# Nanobody variants against a MerR family transcriptional regulator from Sutterella parvirubra

Target sequence: MKPNDRTDAMRIRELADRTGHTPETIRYYEKVGLLNPAVRELGNNYRQYGAEHVARLAFIRRCRSLDMALDEIRTLLTALAEDGEGCCADPAHAAHAPHAPHQAAEAAHALVAKHLAEVDRRIEDLLALKGDLEAVAHRCGGDHEGHPCGILEELRSPK

Starting nanobody (VHH), numbered sequentially along the chain: EVQLVESGGGLVQPGGSLRLSCAASGRTFGTYDMGWFRQAPGKGRELVASIERNGKISYYPDSVEGRFTISRDNAKRMVYLQMNSLRAEDTAVYYCAALGRYFDPGEAAYWGQGTQVTVSS

Predicted structure:
Amino acid sequence: MKPNDRTDAMRIRELADRTGHTPETIRYYEKVGLLNPAVRELGNNYRQYGAEHVARLAFIRRCRSLDMALDEIRTLLTALAEDGEGCCADPAHAAHAPHAPHQAAEAAHALVAKHLAEVDRRIEDLLALKGDLEAVAHRCGGDHEGHPCGILEELRSPK
Amino acid sequence: EVQLVESGGGLVQPGGSLRLSCAASGRTFGTYDMGWFRQAPGKGRELVASIERNGKISYYPDSVEGRFTISRDNAKRMVYLQMNSLRAEDTAVYYCAALGRYFDPGEAAYWGQGTQVTVSS
């Protein structure tokens, strides 16, 4: 088997197509430090990307789907790199690693706990709104017994 | 879910400055990364600045870096674009945008109506 495999190196347009990002987004992530810089081969000034860039973009997308800010993702990536300097630090290459990163696990736990607490607060607010609506509905929801509609009276209230 | 209204566009001479404002309404403004895009005649929209929801990270393409500054005030639900050292090639319609939670940072979930910036002597 020859070691040269063209699928290991790609330019920014191909990386974008493979990962469902735009080239602008990829350059953005490079500029803000979330994506490792491309390697320039052969002195032709074109950037070359590899499988680790594909895996990093997938990791960032998963973090973003959990509503993490980019600064929080950078913190997590830094902790992963520091924990794994004796083995693969890239989450995509950490499969089957025999030991868990300690700093990255602590950072990930803290970030998830922070976002869970925010979600819990939002759920509490929505449950309070639901309770308010149920109370208003029950003022009219039974029978009227000759009384005005309580929902309309509540909505017409100047408070 | 988010409504965006831009203001501050106008005519300015080369080398001049202009500040765009974007007023946002809607409960979820603080959960969006925000951006400014522009569209020159005959061209597609391009991102010229973005700022993440907590305000800690901003991005600029090379064409405007050092001249444009994005900022946000979550308490007032405002996004701003300070444009300095304006050039004729900055002439475009400028759009404020809320970037989607599940979209790339360069793609918008909600758009404003746009404000015209014209750089001409």

All structures and outcomes here were predicted by computation, and none was tested in an experiment.

## 1. K56→N and G106→F

The first variant combined K56→N in CDR2 with G106→F in CDR3, and the calculation favored it over the starting design. The model had been unable to place the starting nanobody reliably, so there were no old contacts to compare. In the variant, N56 hydrogen-bonded to target D71 and rested against it, while F106 lay against target E24 and Y28. A ring offers a helix far more surface than glycine does, which may have helped fix the pose, but the two effects could not be separated. This variant became the incumbent.

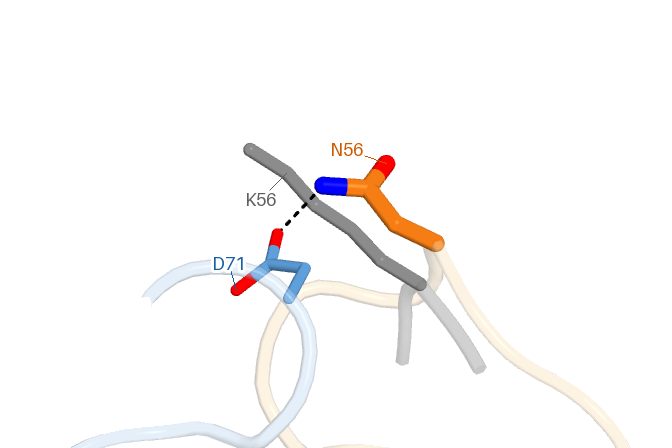
K56→N beside target D71, with the old side chain in gray, the new one in orange and target residues in blue. Here and below, any dashes link polar atoms that lie close in one sampled model; a bond that most other predictions lack is treated as absent in the text.

## 2. R101→Q and F106→D

R101→Q and F106→D, both in CDR3, were disfavored by the calculation. In the incumbent, R101 formed a salt bridge with target D67 and F106 covered target E24 and Y28; the variant had no dependable pose. Glutamine removed the positive charge, and aspartate put a negative one where a ring had met the acidic E24. Either could have contributed, and neither was kept.

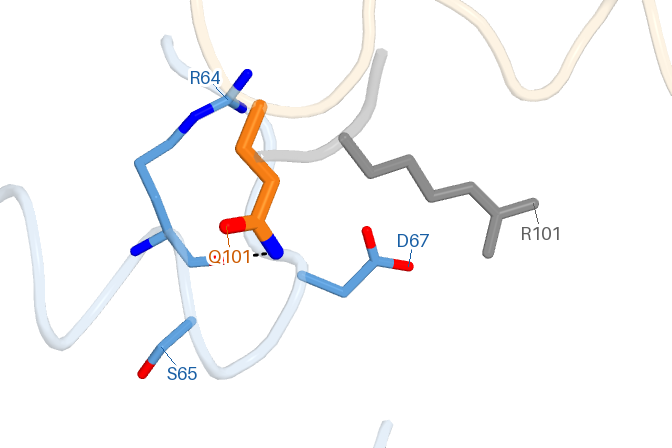
R101→Q with target R64, S65 and D67.

## 3. E52→W and P105→I

The calculation strongly favored E52→W in CDR2 together with P105→I in CDR3. E52 had hydrogen-bonded to the backbone of target L70 and D71, but its charge sat close to the like charge of D71. W52 instead hydrogen-bonded to target Y28 and spread across V32, L34, L70, D71 and R74. Trading a repelled carboxylate for a broad ring on this partly hydrophobic patch plausibly helped. I105 kept the proline's contacts with target T25 and Y28 and also reached Y29.

Other contacts shifted too. Binder R53 left target R64 and the D67 backbone and formed salt bridges with D71 and E72, although this brought it near the positive K114. Binder D33 lost its salt bridge to target R64. Both replacements were carried forward in the new incumbent.

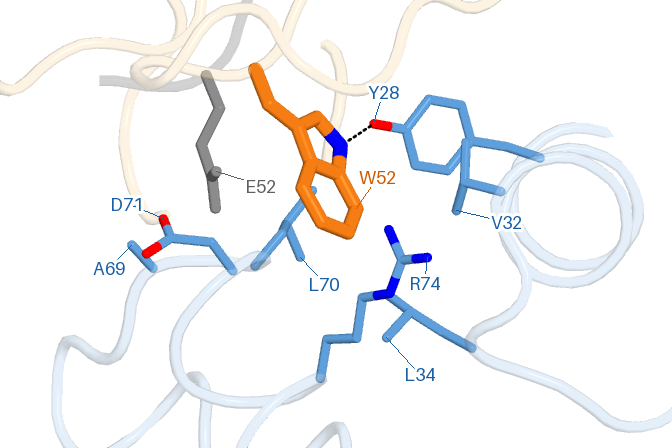
E52→W among target Y28, V32, L34, L70, D71 and R74.

## 4. Y59→R and G100→V

Pairing Y59→R in CDR2 with G100→V in CDR3 gave a variant that the calculation strongly disfavored. Y59 had rested on target Y28 and K31, and the backbone of G100 had hydrogen-bonded to target R64. After the replacements, the model could not settle on a placement. Arginine may have been a poor neighbor for the target's lysine, or the branched valine may have distorted a loop shaped around glycine. The incumbent stayed.

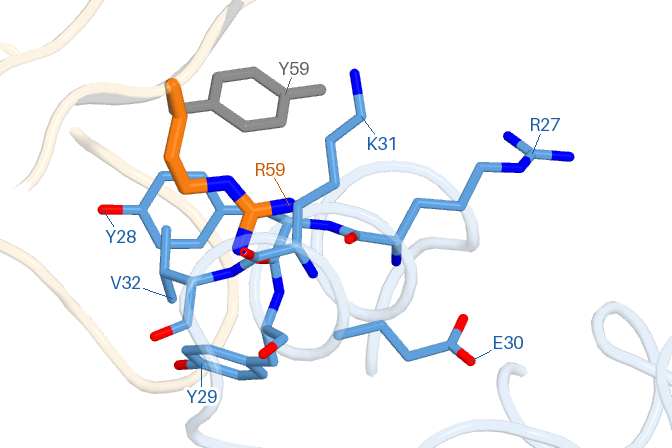
Y59→R, with the variant laid onto the incumbent's pose, near target Y28, K31 and V32.

## 5. N54→I and F103→L

With N54→I in CDR2 and F103→L in CDR3, the calculation showed no real preference. N54 had only grazed target D71, whereas I54 lay against it. F103 had touched target G20, H21 and R61, and the smaller leucine retained only R61. Either both replacements mattered little, or a gain offset a loss. The incumbent was retained.

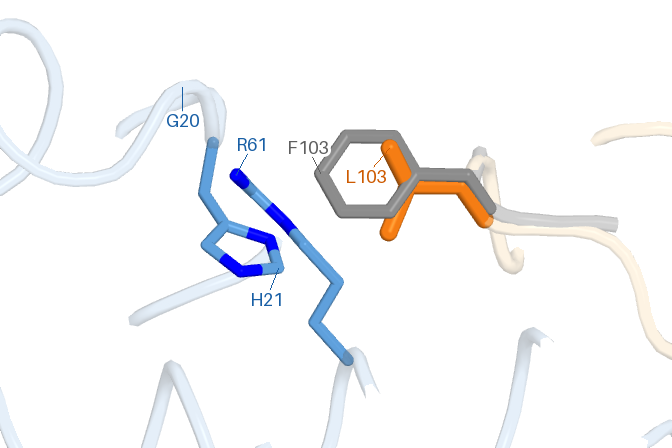
F103→L beside target G20, H21 and R61.

## 6. D33→L and Y102→A

The variant carrying D33→L in CDR1 and Y102→A in CDR3 was disfavored. L33 made fuller contact with target L70 than the aspartate had, and A102 preserved the backbone hydrogen bond to target R64. The visible loss was at binder R101, which gave up its hydrogen bond to the target D67 backbone and its packing against D67 and A69. This suggested a shift in CDR3, though it was unclear which replacement caused it. Both were dropped.

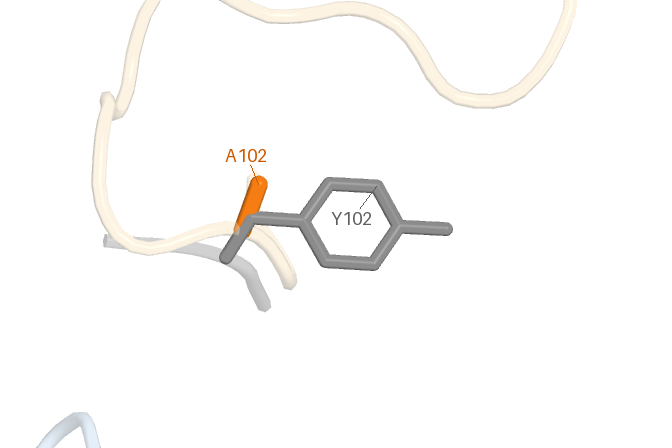
Y102→A, with no target residue close enough to be drawn.

## 7. R101→M and F103→L

Two CDR3 replacements, R101→M and F103→L, were neither favored nor disfavored. Methionine could not reproduce the arginine's salt bridge or hydrogen bond to target D67, but it still lay along D67 and A69. L103 kept target H21 and R61 and lost G20. A long side chain covering this target loop therefore seemed adequate at binder position 101, even without a charge. The incumbent did not change.

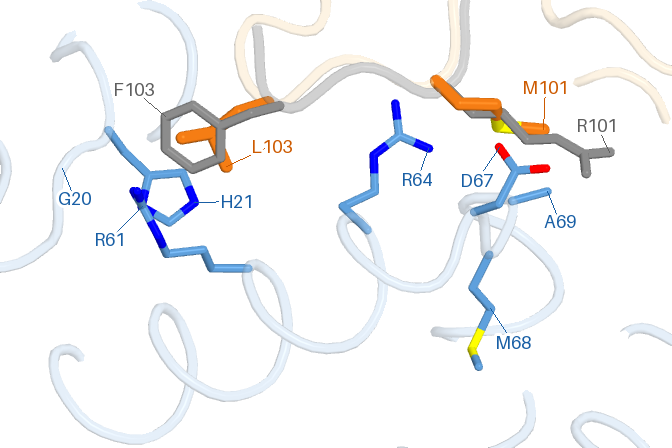
R101→M and F103→L with target G20, H21, R61, D67 and A69.

## 8. I57→L and Y59→R

I57→L and Y59→R, both in CDR2, were heavily disfavored by the calculation. L57 touched target V32 just as isoleucine had. R59 reached target V32 and hydrogen-bonded to the K31 backbone, but lost the tyrosine's contact with Y28. Binder L47 and S50 picked up contacts with that target tyrosine, while binder R101 lost its packing on target D67 and A69 and its hydrogen bond to the D67 backbone.

Both variants containing R59 had fared very poorly, which pointed to a preference for the aromatic ring there, although neither tested it alone. The incumbent was kept.

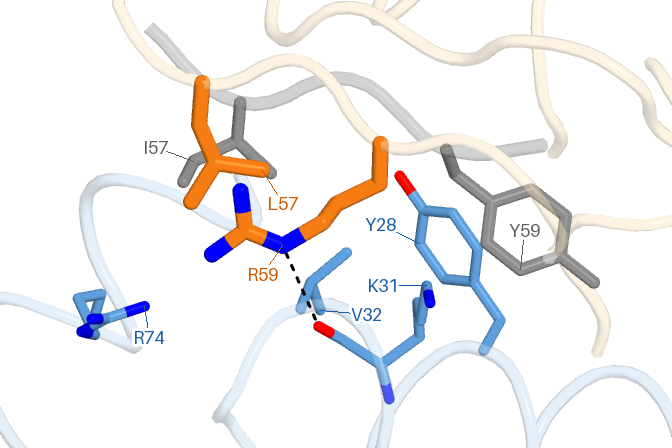
I57→L and Y59→R near target Y28, K31, V32 and R74.

## 9. W52→L and Y102→S

The calculation came out strongly against W52→L in CDR2 combined with Y102→S in CDR3. Leucine still touched target L70 and D71, but lost V32, L34, R74 and the hydrogen bond to Y28. S102 only brushed target R64, without the earlier backbone hydrogen bond, and binder R101 slipped off target A69. Leucine was probably too small for the tryptophan's site, though the weakened CDR3 contacts may also have counted. Neither replacement was adopted.

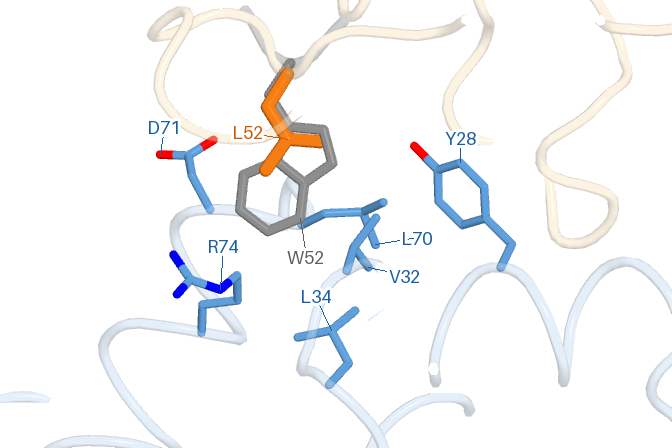
W52→L among target Y28, V32, L34, L70, D71 and R74.

## 10. R53→I and I105→Q

R53→I in CDR2 with I105→Q in CDR3 was disfavored relative to the incumbent. R53 had lain against target A69 and D71 and paired with the charges of D71 and E72; isoleucine kept only a faint contact with A69. Q105 gained a hydrogen bond to target R64 and stayed on Y28, but left T25 and Y29. Binder N54 gained a hydrogen bond to target D71, and binder Y59 reached target V32. These additions apparently did not make up for the lost salt bridges and packing, and the variant was set aside.

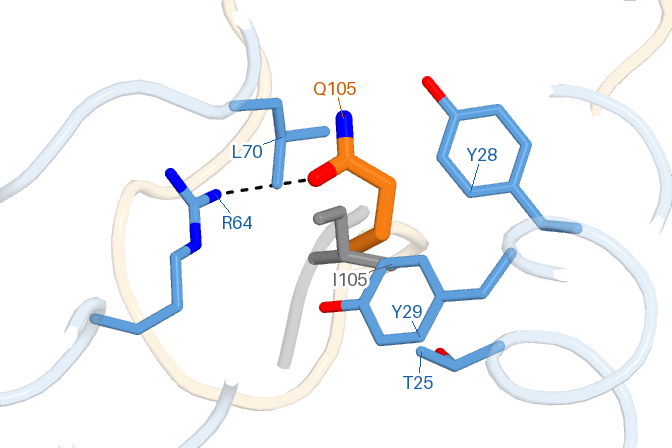
I105→Q with target T25, Y28, Y29, R64 and L70.

## 11. R53→A and F103→L

The next variant, with R53→A in CDR2 and F103→L in CDR3, was disfavored by the calculation. A53 had no lasting contact with the target, so the salt bridges to D71 and E72 were gone. L103 left target G20, H21 and R61 and merely skimmed R64. Binder Y59 gained target V32, while binder R101 lost target A69. Since L103 had been tolerated in variants 5 and 7, removing the arginine was the likelier cause, although the leucine also sat differently here. The incumbent remained.

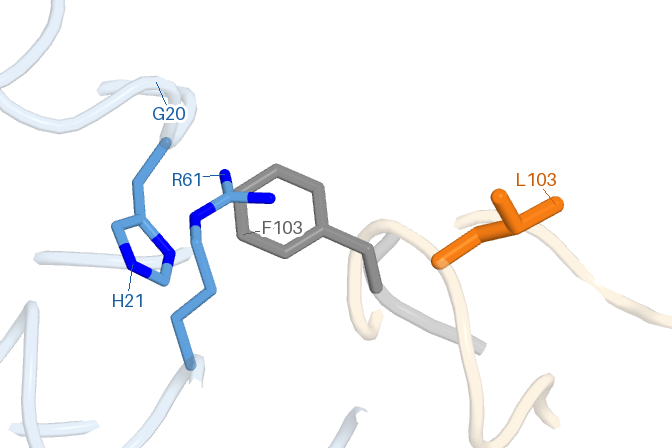
F103→L next to target G20, H21 and R61.

## 12. D33→I and R53→Q

The calculation disfavored D33→I in CDR1 alongside R53→Q in CDR2. I33 settled against target L70, but the neutral Q53 made only marginal contact with target D71 and formed no salt bridges. Binder L47 and S50 gained contacts with target Y28, and binder R101 lost its packing and backbone hydrogen bond at target D67. A polar side chain seemed no substitute for the charge at position 53, and, as in variant 6, added contact at position 33 came with a disturbed R101. Both replacements were discarded.

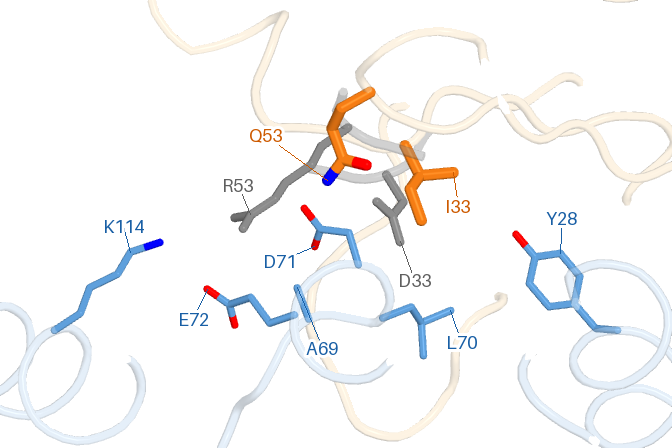
D33→I and R53→Q with target Y28, L70, D71 and E72.

## 13. S50→N and R53→W

Within CDR2, S50→N plus R53→W was disfavored. N50 lay against target Y28 and hydrogen-bonded to it, where serine had made little contact. W53, despite its size, hardly reached target A69 and D71. Binder N54 again hydrogen-bonded to target D71, and binder Y59 touched target V32. Aliphatic, small, polar and aromatic residues at position 53 had all appeared in disfavored variants, and the loss of the salt bridges was the simplest shared explanation. The incumbent held.

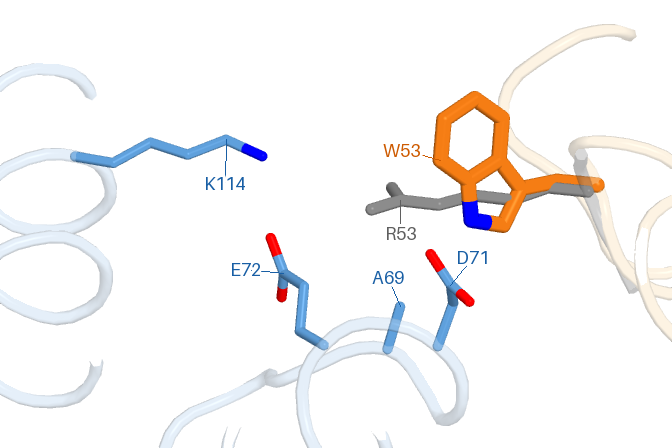
R53→W beside target A69, D71, E72 and K114.

## 14. W52→M and I105→W

Combining W52→M in CDR2 with I105→W in CDR3 was strongly disfavored, and the model found no trustworthy pose. The incumbent's W52 had spanned the target patch around V32, L34 and L70 and hydrogen-bonded to Y28, while I105 had fitted against target T25, Y28 and Y29. Methionine lacks the indole's breadth and its hydrogen-bond donor, and tryptophan may have been too bulky at position 105. With no contacts to inspect, both explanations stayed tentative. The incumbent was unchanged.

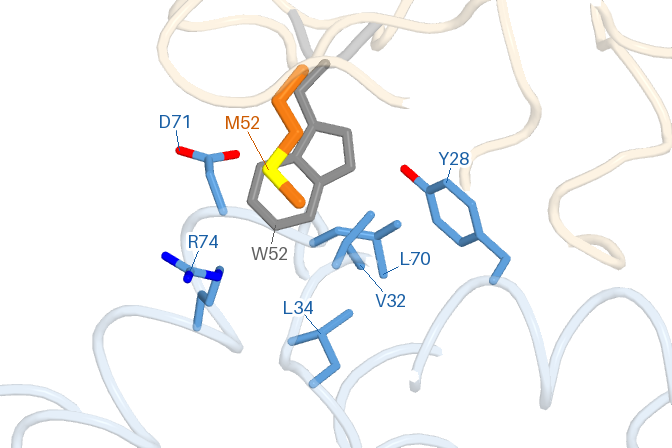
W52→M among target Y28, V32, L34, L70, D71 and R74.

## 15. I57→W and F103→Y

I57→W in CDR2 and F103→Y in CDR3 were together disfavored by the calculation. W57 kept target V32 and extended to R74, but binder W52 lost its hydrogen bond to target Y28, which bonded to binder S50 instead. Y103 retained target R61 and lost G20 and H21. A similar loss had been tolerated in variant 5, so crowding of W52 by the added tryptophan was a plausible, unproven cause. Neither replacement was kept.

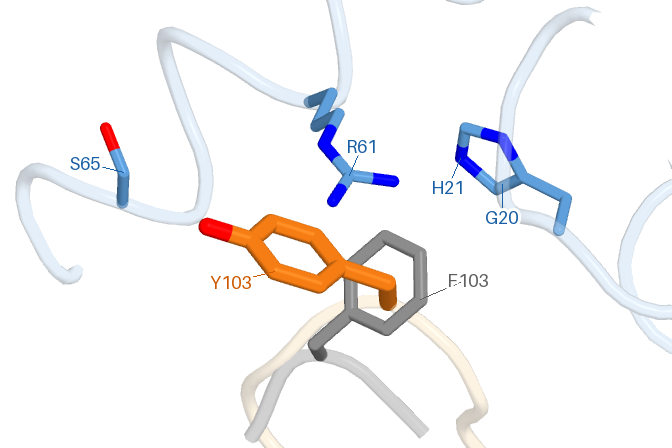
F103→Y with target G20, H21, R61 and S65.

## 16. Y102→G and I105→P

The CDR3 replacements Y102→G and I105→P, the latter restoring the starting residue, were favored by the calculation. G102 kept the backbone hydrogen bond to target R64, and P105 touched target T25, Y28 and Y29 as isoleucine had. The contacts thus did not explain the gain. Glycine permits unusual backbone angles and proline restricts motion, so together they may have suited the shape of the loop. This variant became the incumbent.

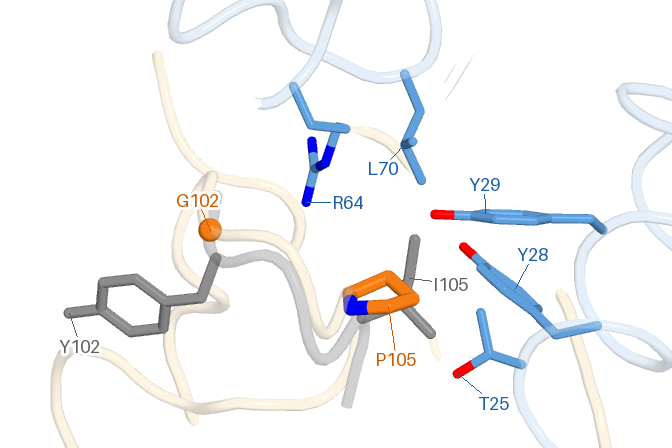
Y102→G and I105→P near target T25, Y28, Y29 and R64.

## Final design

Variant 16 was the best overall and was strongly favored over the start, with a moderately confident predicted interface. Its net replacements were E52→W, K56→N, Y102→G and G106→F.

Final sequence: EVQLVESGGGLVQPGGSLRLSCAASGRTFGTYDMGWFRQAPGKGRELVASIWRNGNISYYPDSVEGRFTISRDNAKRMVYLQMNSLRAEDTAVYYCAALGRGFDPFEAAYWGQGTQVTVSS

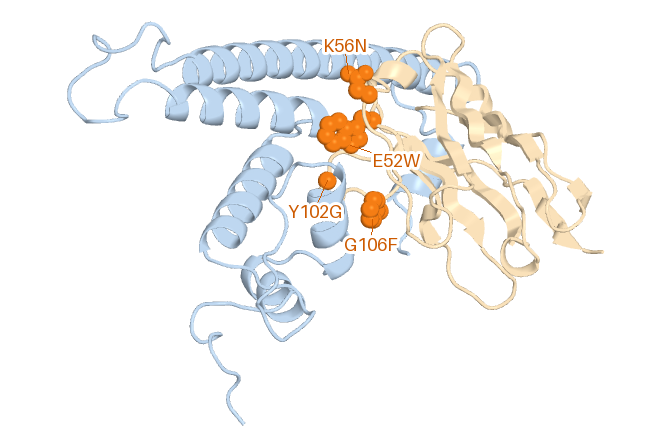
The final complex, with the target in pale blue, the binder in pale orange and side chains that differ from the start as orange spheres.

## What the predictions favored against this target

Replacements were always made in pairs, so preferences at single positions were inferred. In CDR2, the predictions favored tryptophan at binder position 52, covering the target patch around V32, L34 and L70 and hydrogen-bonding to Y28. Next to it, they favored arginine at position 53, facing target D71 and E72. Binder I57 and Y59 covered the target helix bearing Y28, K31 and V32. In the final model, framework residues D62 and E65 also formed salt bridges with target K31, and binder R27 formed one with target D125, but these positions were never varied.

In CDR3, the favored design reached target R64 through the backbones of G100 and G102, and placed P105 and F106 against the target helix running from E24 to Y29. Binder position 101 appeared to need a long side chain along target D67 and A69, with methionine tolerated in place of arginine. Position 103 accepted leucine as well as phenylalanine near target R61.

The predictions argued against acidic or smaller residues at binder position 52, loss of the positive charge at 53, and arginine at 59. On thinner evidence, they discouraged aliphatic residues at 33, valine at 100, tryptophan at 57 or 105, and aspartate at 106. Extra contacts elsewhere generally did not compensate for disturbing W52, R53 or the seating of CDR3.